Scientist: The target is glycine cleavage system H protein 3 from Aquifex aeolicus: MGKQEKDLGTAWEYQGCLIPKDLYYDIENQVWVRVNEDGTVTLGLTDVGQTRAGRLLHIRVKPVGTKVKKGKPVATLESGKWAGPVPALVEGEIVEVNPKVVEDPNYINIDPYGDAWIVKIKPTSEETLKRDLSELAHGEKAHEEMKKHIDEWDIVCMRCV
The starting nanobody, numbered sequentially: QVQLQESGGGLVQPGGSLRLSCAASGSISDAYDMGWYRQAPGKQREPVAISRNSGGTYYAEPVKGRFTISRDNAQNKVYLQMNSLKPEDTAVYYCWLLDLVTLRLSWGQGTQVTVSS

Here is the predicted structure of the unmutated complex.
């Protein structure tokens, strides 16, 4: 049986899972990074990540002003069947925390790439940002690696679960 | 800008049926999900049913077998047929639309469903 894939222009959709084309990904931890025009970065959970976690019930986010090294948690998330960290994919300082997600992390299950971003980080420097992004999946590599991950775990993405 | 208008809510006795409708208008891409959430007084908002762009559906466990979601893509409408209604189904039901191209989530203003004898 063939897998279902569509190219939506701004994203691929594979087995119901959205894979926006303009993001950097940590495929193992299912966290994305968007580079903002002002040089900050935004982090959130992927559509695959929110699907595997199930309905998110609780979040703790480190406060604005926290300095984080790559790999250290910016937040922890909890569902009925999963709990885990959201690692910093870029070294820097947390400059914004999403109040909508703090109030109700279930928004991550609905709109993981849009309204339900988790934190914004100001990178330590442009050179640090470039180095940290180089360790993440991007473009066609992210597309292929995400599809492999989806196949490995037999995932069909279901938003709002 | 997307506008969502729910209709079809009301008061019904236990065991009864209602059909909710939601019409979407405005600037909508050709790829979107639509669905229903509900919120009872003093409770967190919870999912009810999803009609995905890909054609799949999802039902929350408390409503499986009783509720049916359907979709009219030509009119950008989604429907929720609610059968065998229980007092526990009493809530404000919200339609939502997630545009998969713009990543914009839109909510309706909600329609009250009350199941009471």
């Amino acid at each position: 049986m063939g897998k279902q894939e569509k190219d939506l222009g701004t994203a691929w959709e594979y087995q119901g899972c959205l894979i926006p084309k303009d993001l950097y990904y940590d495929i193992e931890n299912q966290v994305w990074v968007r580079v903002n025009e002002d040089g900050t970065v935004t982090l959130g959970l992927t559509d695959v990540g929110q699907t595997r976690a199930g309905r998110l019930l609780h979040i703790r986010v480190k406060p604005v002003g926290t300095k984080v090294k790559k790999g250290k948690p910016v937040a922890t998330l909890e569902s009925g069947k999963w709990a885990g960290p959201v690692p910093a994919l870029v070294e820097g300082e947390i400059v914004e925390v999403n109040p909508k997600v703090v109030e109700d992390p279930n928004y991550i299950n609905i709109d993981p790439y849009g309204d339900a971003w988790i934190v914004k980080i100001k990178p330590t420097s442009e050179e640090t940002l470039k180095r940290d992004l180089s360790e993440l999946a991007h473009g066609e590599k992210a597309h292929e690696e995400m599809k492999k991950h989806i196949d490995e775990w037999d995932i069909v993405c279901m938003r709002c679960v | 800008q997307v506008q969502l208008q729910e209709s079809g809510g009301g008061l019904v006795q236990p065991g009864g049926s209602l059909r909710l409708s939601c019409a979407a208008s405005g600037s909508i891409s050709d790829a979107y999900d639509m669905g229903w959430y509900r919120q009872a007084p003093g409770k967190q908002r919870e999912p009810v049913a999803i009609s995905r762009n890909s054609g799949g559906t999802y039902y929350a466990e408390p409503v499986k077998g009783r509720f049916t979601i359907s979709r009219d893509n030509a009119q950008n409408k989604v429907y929720l047929q609610m059968n065998s209604l229980k007092p526990e189904d009493t809530a404000v039901y919200y339609c939502w639309l997630l545009d998969l191209v713009t990543l914009r989530l839109s909510w309706g203003q909600g329609t009250q469903v009350t199941v009471s004898s």

Colleague: All structures and binding outcomes here are computed predictions, not measurements.

Scientist: The binder's D33, in CDR1, forms a salt bridge with the target's R159. Is D33T worth it?

Colleague: Probably not; binding is predicted to fall sharply, and no reliable complex emerges. Threonine is uncharged, which suggests the ion pair matters.

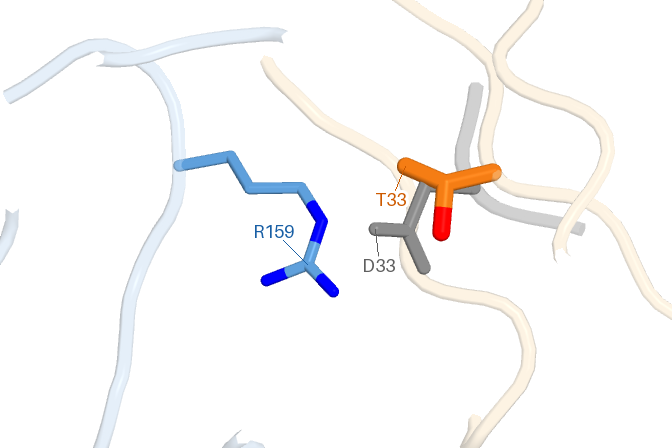
D33T beside target R159, with the old side chain gray, the new one orange and target residues blue. Dashes in these pictures mark polar contacts in a single prediction; only those that persist from model to model count as bonds in the text.

Scientist: In CDR3, L98 rests against target D111, and L100 against target L8 and L18. Judge L98R/L100F: does binding drop?

Colleague: Yes, it drops in the prediction. R98 pairs with D111 and hydrogen-bonds to the target's I110 backbone, but sits near the target's positive R159. F100 keeps L8 and loses L18. Repulsion or poorer packing could be responsible.

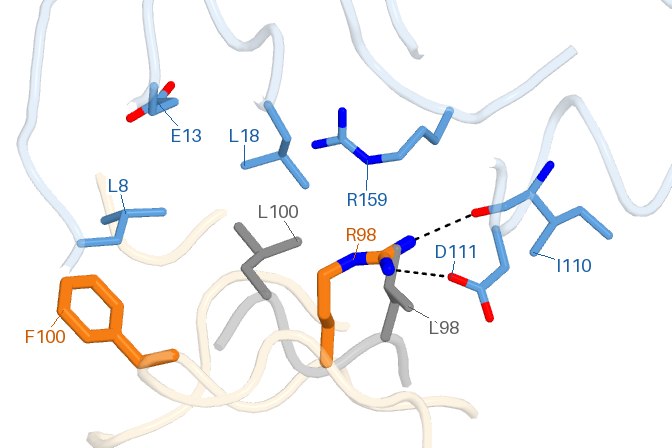
L98R/L100F with target L8, L18, I110, D111 and R159.

Scientist: CDR3's L105 lies against target Y107, I110 and D111. Is binding enhanced by L105M?

Colleague: Yes, predicted binding is enhanced, making this the running best. Methionine keeps Y107 and D111 and trades I110 for target D115, while binder W96 picks up I110. A flexible hydrophobic chain may settle more easily here.

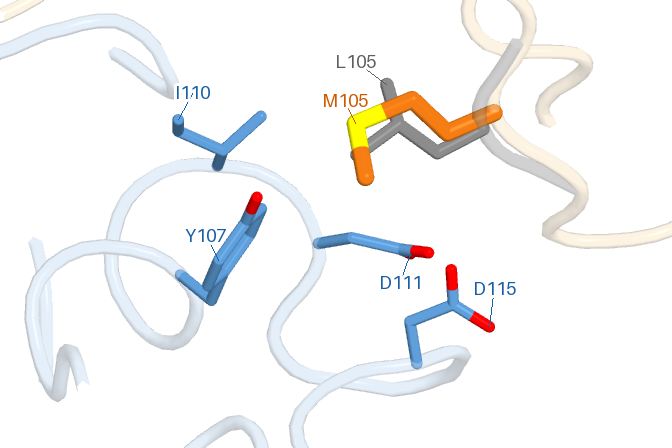
L105M with target Y107, I110, D111 and D115.

Scientist: In CDR2, N53 hydrogen-bonds to target E13 and, through backbone, K6. S54 only grazes target Q4, K6, E13 and G16. Does N53H/S54G impair binding?

Colleague: Yes, predicted binding is severely impaired, with no trustworthy placement of the binder. Histidine may disrupt those bonds, or glycine may loosen the loop.

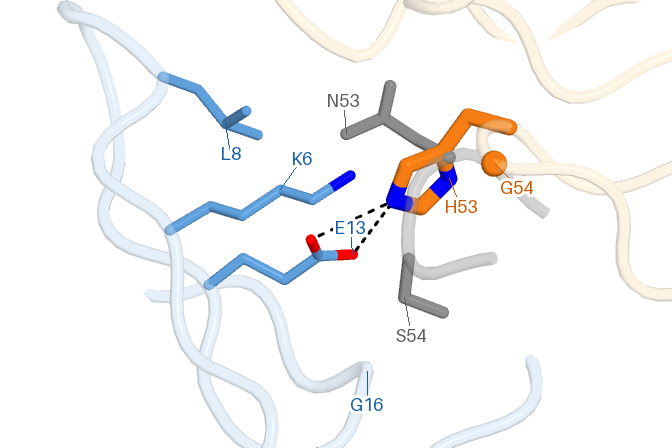
N53H/S54G with target K6, E13 and G16.

Scientist: CDR2's Y58 contacts target M158 and C160, and CDR3's L103 contacts target Y113. What happens to binding with Y58F/L103M?

Colleague: It likely goes down. F58 keeps the same partners, and M103 adds target L18 and P20. Binder R45 loses a hydrogen bond to target Y107, but the mutated residues' own contacts don't explain the decline.

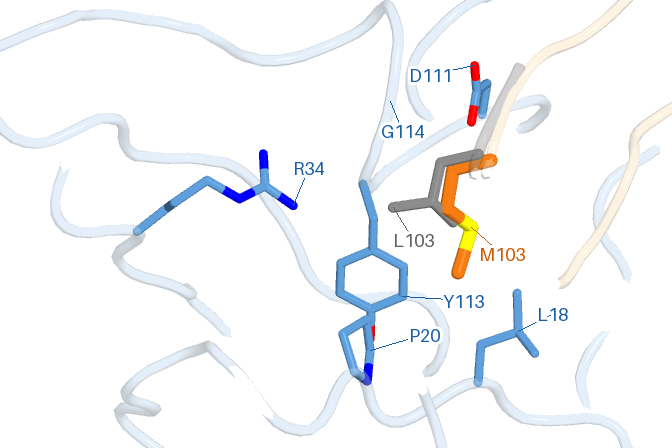
L103M with target L18, P20 and Y113.

Scientist: Binder S54 sits at the interface's edge, and M105 touches target Y107, D111 and D115. True or false: relative to the running best, S54K/M105H would favor binding.

Colleague: False; it is predicted to disfavor binding heavily, leaving no dependable structure. Lysine might repel target K6, or a rigid, polar histidine might fit poorly where methionine lay.

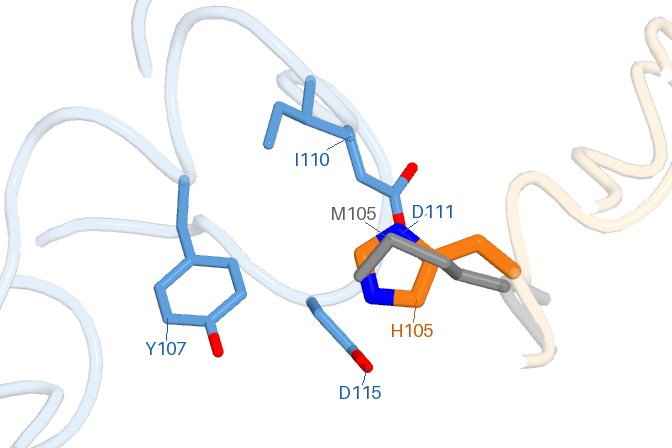
M105H, overlaid on the earlier design's pose, with target Y107, I110, D111 and D115.

Scientist: CDR2's R52 now just brushes target C157 and M158. Would R52Q be worthwhile?

Colleague: Probably, yes. A gain in binding is predicted, and the running best now carries R52Q and L105M. Glutamine hydrogen-bonds to the target backbone at C157 and R159 and leans on M158. Its neutral amide plausibly suits this stretch better than a positive charge near R159.

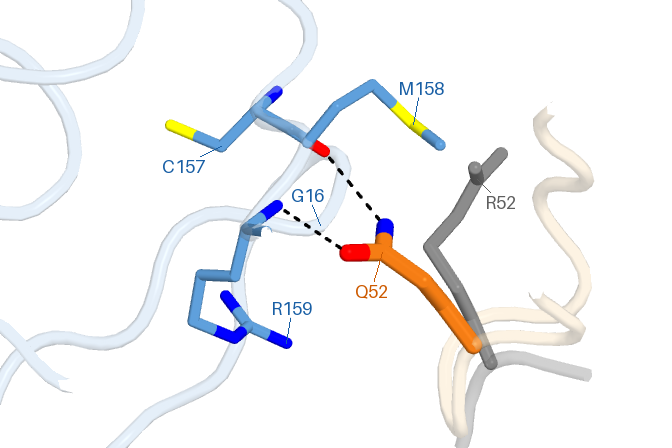
R52Q with target C157, M158 and R159.

Scientist: Binder N53 bonds to target K6 and E13, while L103 touches target Y113 and G114. Does binding drop with N53G/L103F?

Colleague: Yes, the predicted drop is steep. G53 keeps the backbone bond to K6 but loses E13, and F103 contacts target L18, P20 and Y113. Losing E13 is a plausible cause, though either mutation could contribute.

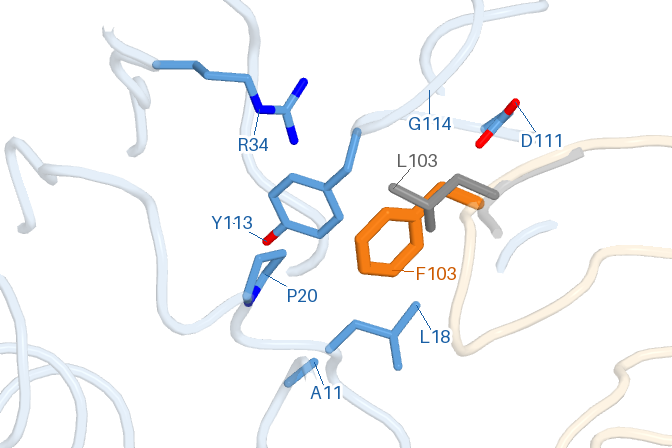
L103F with target L18, P20, Y113 and G114.

Scientist: Binder S54 makes only glancing contact, and Y58 rests on target M158 and C160. Does S54R/Y58M enhance binding?

Colleague: No, predicted binding is greatly diminished. R54 meets target G16, M58 keeps only M158, and binder N53 loses its bond to target K6. The bulky arginine may disturb the loop, but its effect isn't isolated.

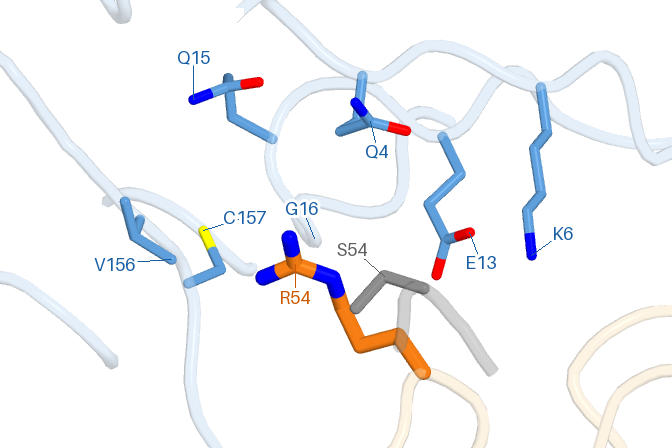
S54R with target K6, E13 and G16.

Scientist: Binder Q52 bonds to the target backbone at C157 and R159, and N53 to target K6 and E13. Is binding impaired by Q52V/N53R?

Colleague: Yes, badly, according to the prediction, and the binder shifts position. Valine's side chain cannot hydrogen-bond and hardly reaches R159. R53 forms a salt bridge with E13 but approaches the positive K6. The new ion pair apparently cannot offset these costs.

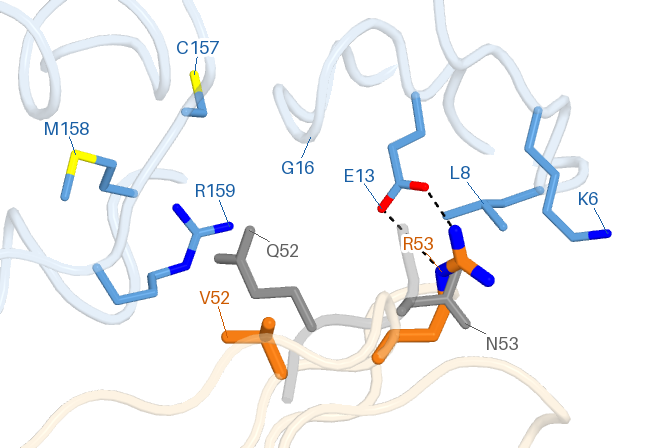
Q52V/N53R with target K6, E13, C157 and R159.

Scientist: Binder L103 touches target Y113 and G114, and M105 currently touches target Y107, I110 and D111. What does L103Y/M105L do to binding?

Colleague: It likely goes up, giving a new running best with Q52, Y103 and the original L105. On the target, Y103 hydrogen-bonds to the T10 backbone and lies against A11, P20 and Y113. L105 keeps methionine's partners. A ring with a hydroxyl may suit this mixed surface, though the reversion could share the credit.

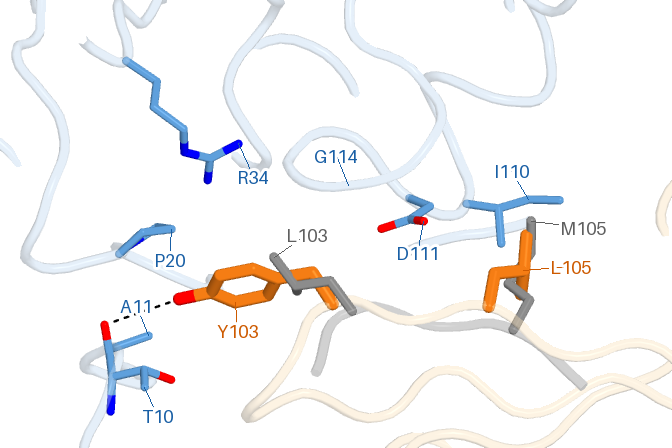
L103Y/M105L with target T10, A11, P20, I110 and D111.

Scientist: Binder D33 still pairs with target R159. True or false: D33E would favor binding over the running best.

Colleague: False; it is expected to disfavor binding. The salt bridge survives, but binder Q52 loses its bond to the R159 backbone. The longer glutamate may hold R159 in a less suitable position.

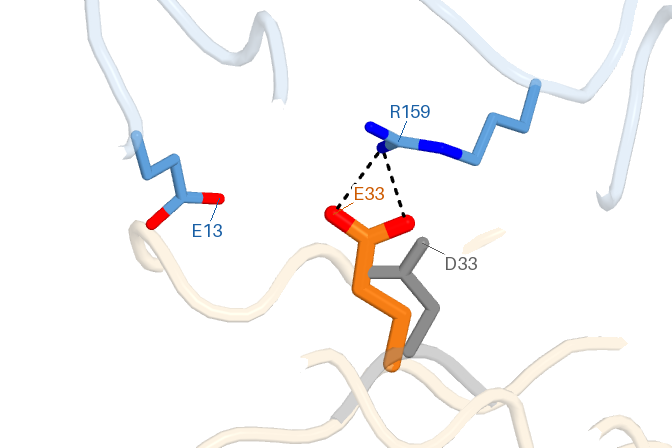
D33E with target E13 and R159.

Scientist: Binder Y58 now lies against target M158 and V161. Is Y58N worth making?

Colleague: Not for binding; little change is expected, so the running best keeps tyrosine. Asparagine touches the same residues, suggesting that the ring is dispensable.

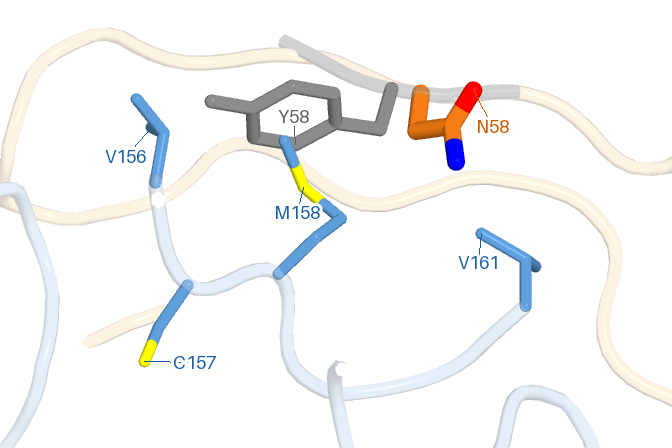
Y58N with target M158 and V161.

Scientist: CDR2's I50 contacts target R159 and C160, and CDR3's L100 contacts target L8 and L18. Judge I50D/L100Y: does binding fall?

Colleague: Yes, predicted binding falls a long way, with no credible docked arrangement. Burying aspartate could be costly even near R159, or tyrosine could be too bulky for the leucine patch.

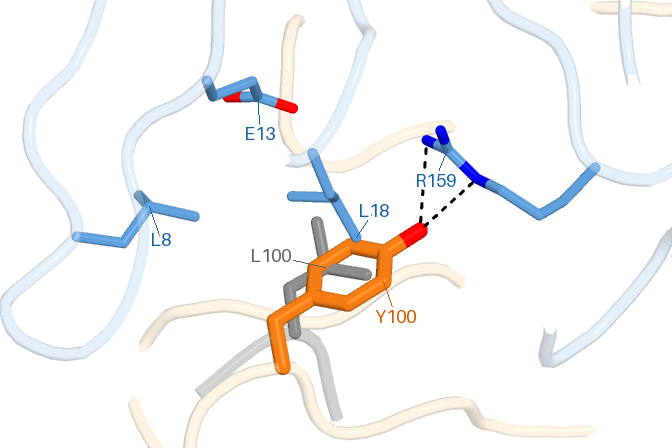
L100Y with target L8, E13, L18 and R159.

Scientist: Binder S54 just skims target E13 and G16. Is binding enhanced by S54D?

Colleague: No, it is much diminished in the prediction. D54 only grazes target Q4, and binder N53 loses its hydrogen bond to E13. Repulsion from E13 may displace the loop, so even a lightly touching residue can matter.

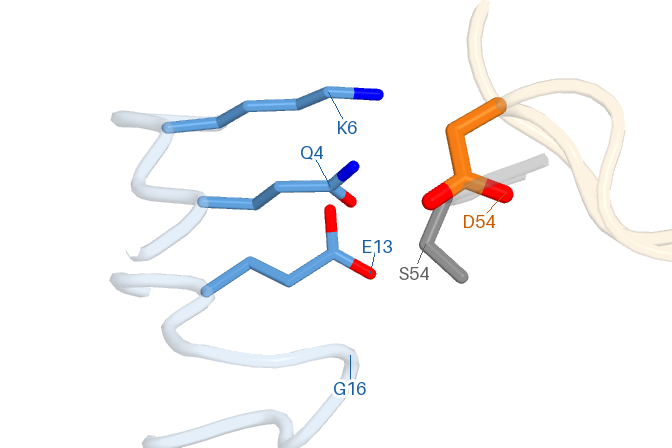
S54D with target Q4, K6, E13 and G16.

Scientist: Which design is best overall?

Colleague: The one carrying R52Q/L103Y, predicted to bind far better than the start, with a confidently modelled interface: QVQLQESGGGLVQPGGSLRLSCAASGSISDAYDMGWYRQAPGKQREPVAISQNSGGTYYAEPVKGRFTISRDNAQNKVYLQMNSLKPEDTAVYYCWLLDLVTYRLSWGQGTQVTVSS

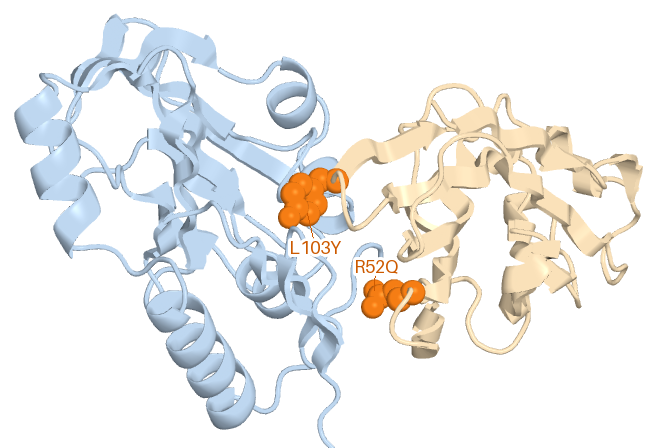
The final complex, with the target pale blue, the binder pale orange and side chains that differ from the start as orange spheres.

Scientist: What does this target want from a binder?

Colleague: The predictions favor a short acid at binder position 33 for target R159, and a neutral amide at 52 for the nearby backbone. They favor keeping N53 for target E13, with a small, uncharged serine beside it at 54. Position 58 is more forgiving, accepting tyrosine or asparagine.

They also favor hydrophobic coverage: binder I50 on target C160, L100 on target L8 and L18, and leucine or methionine at 105 against target Y107 and D111. Tyrosine at 103 supplies both packing and a backbone hydrogen bond. Binder Y37, W96 and W107 cover target I110, though no variant tests them.

The clearest things to avoid are removing or lengthening the acid at 33 and putting an acid at 54. Positive charges near target K6 or R159, aromatics at 100, aspartate at 50 and histidine at 105 also look unfavorable, but that evidence comes mostly from paired mutations.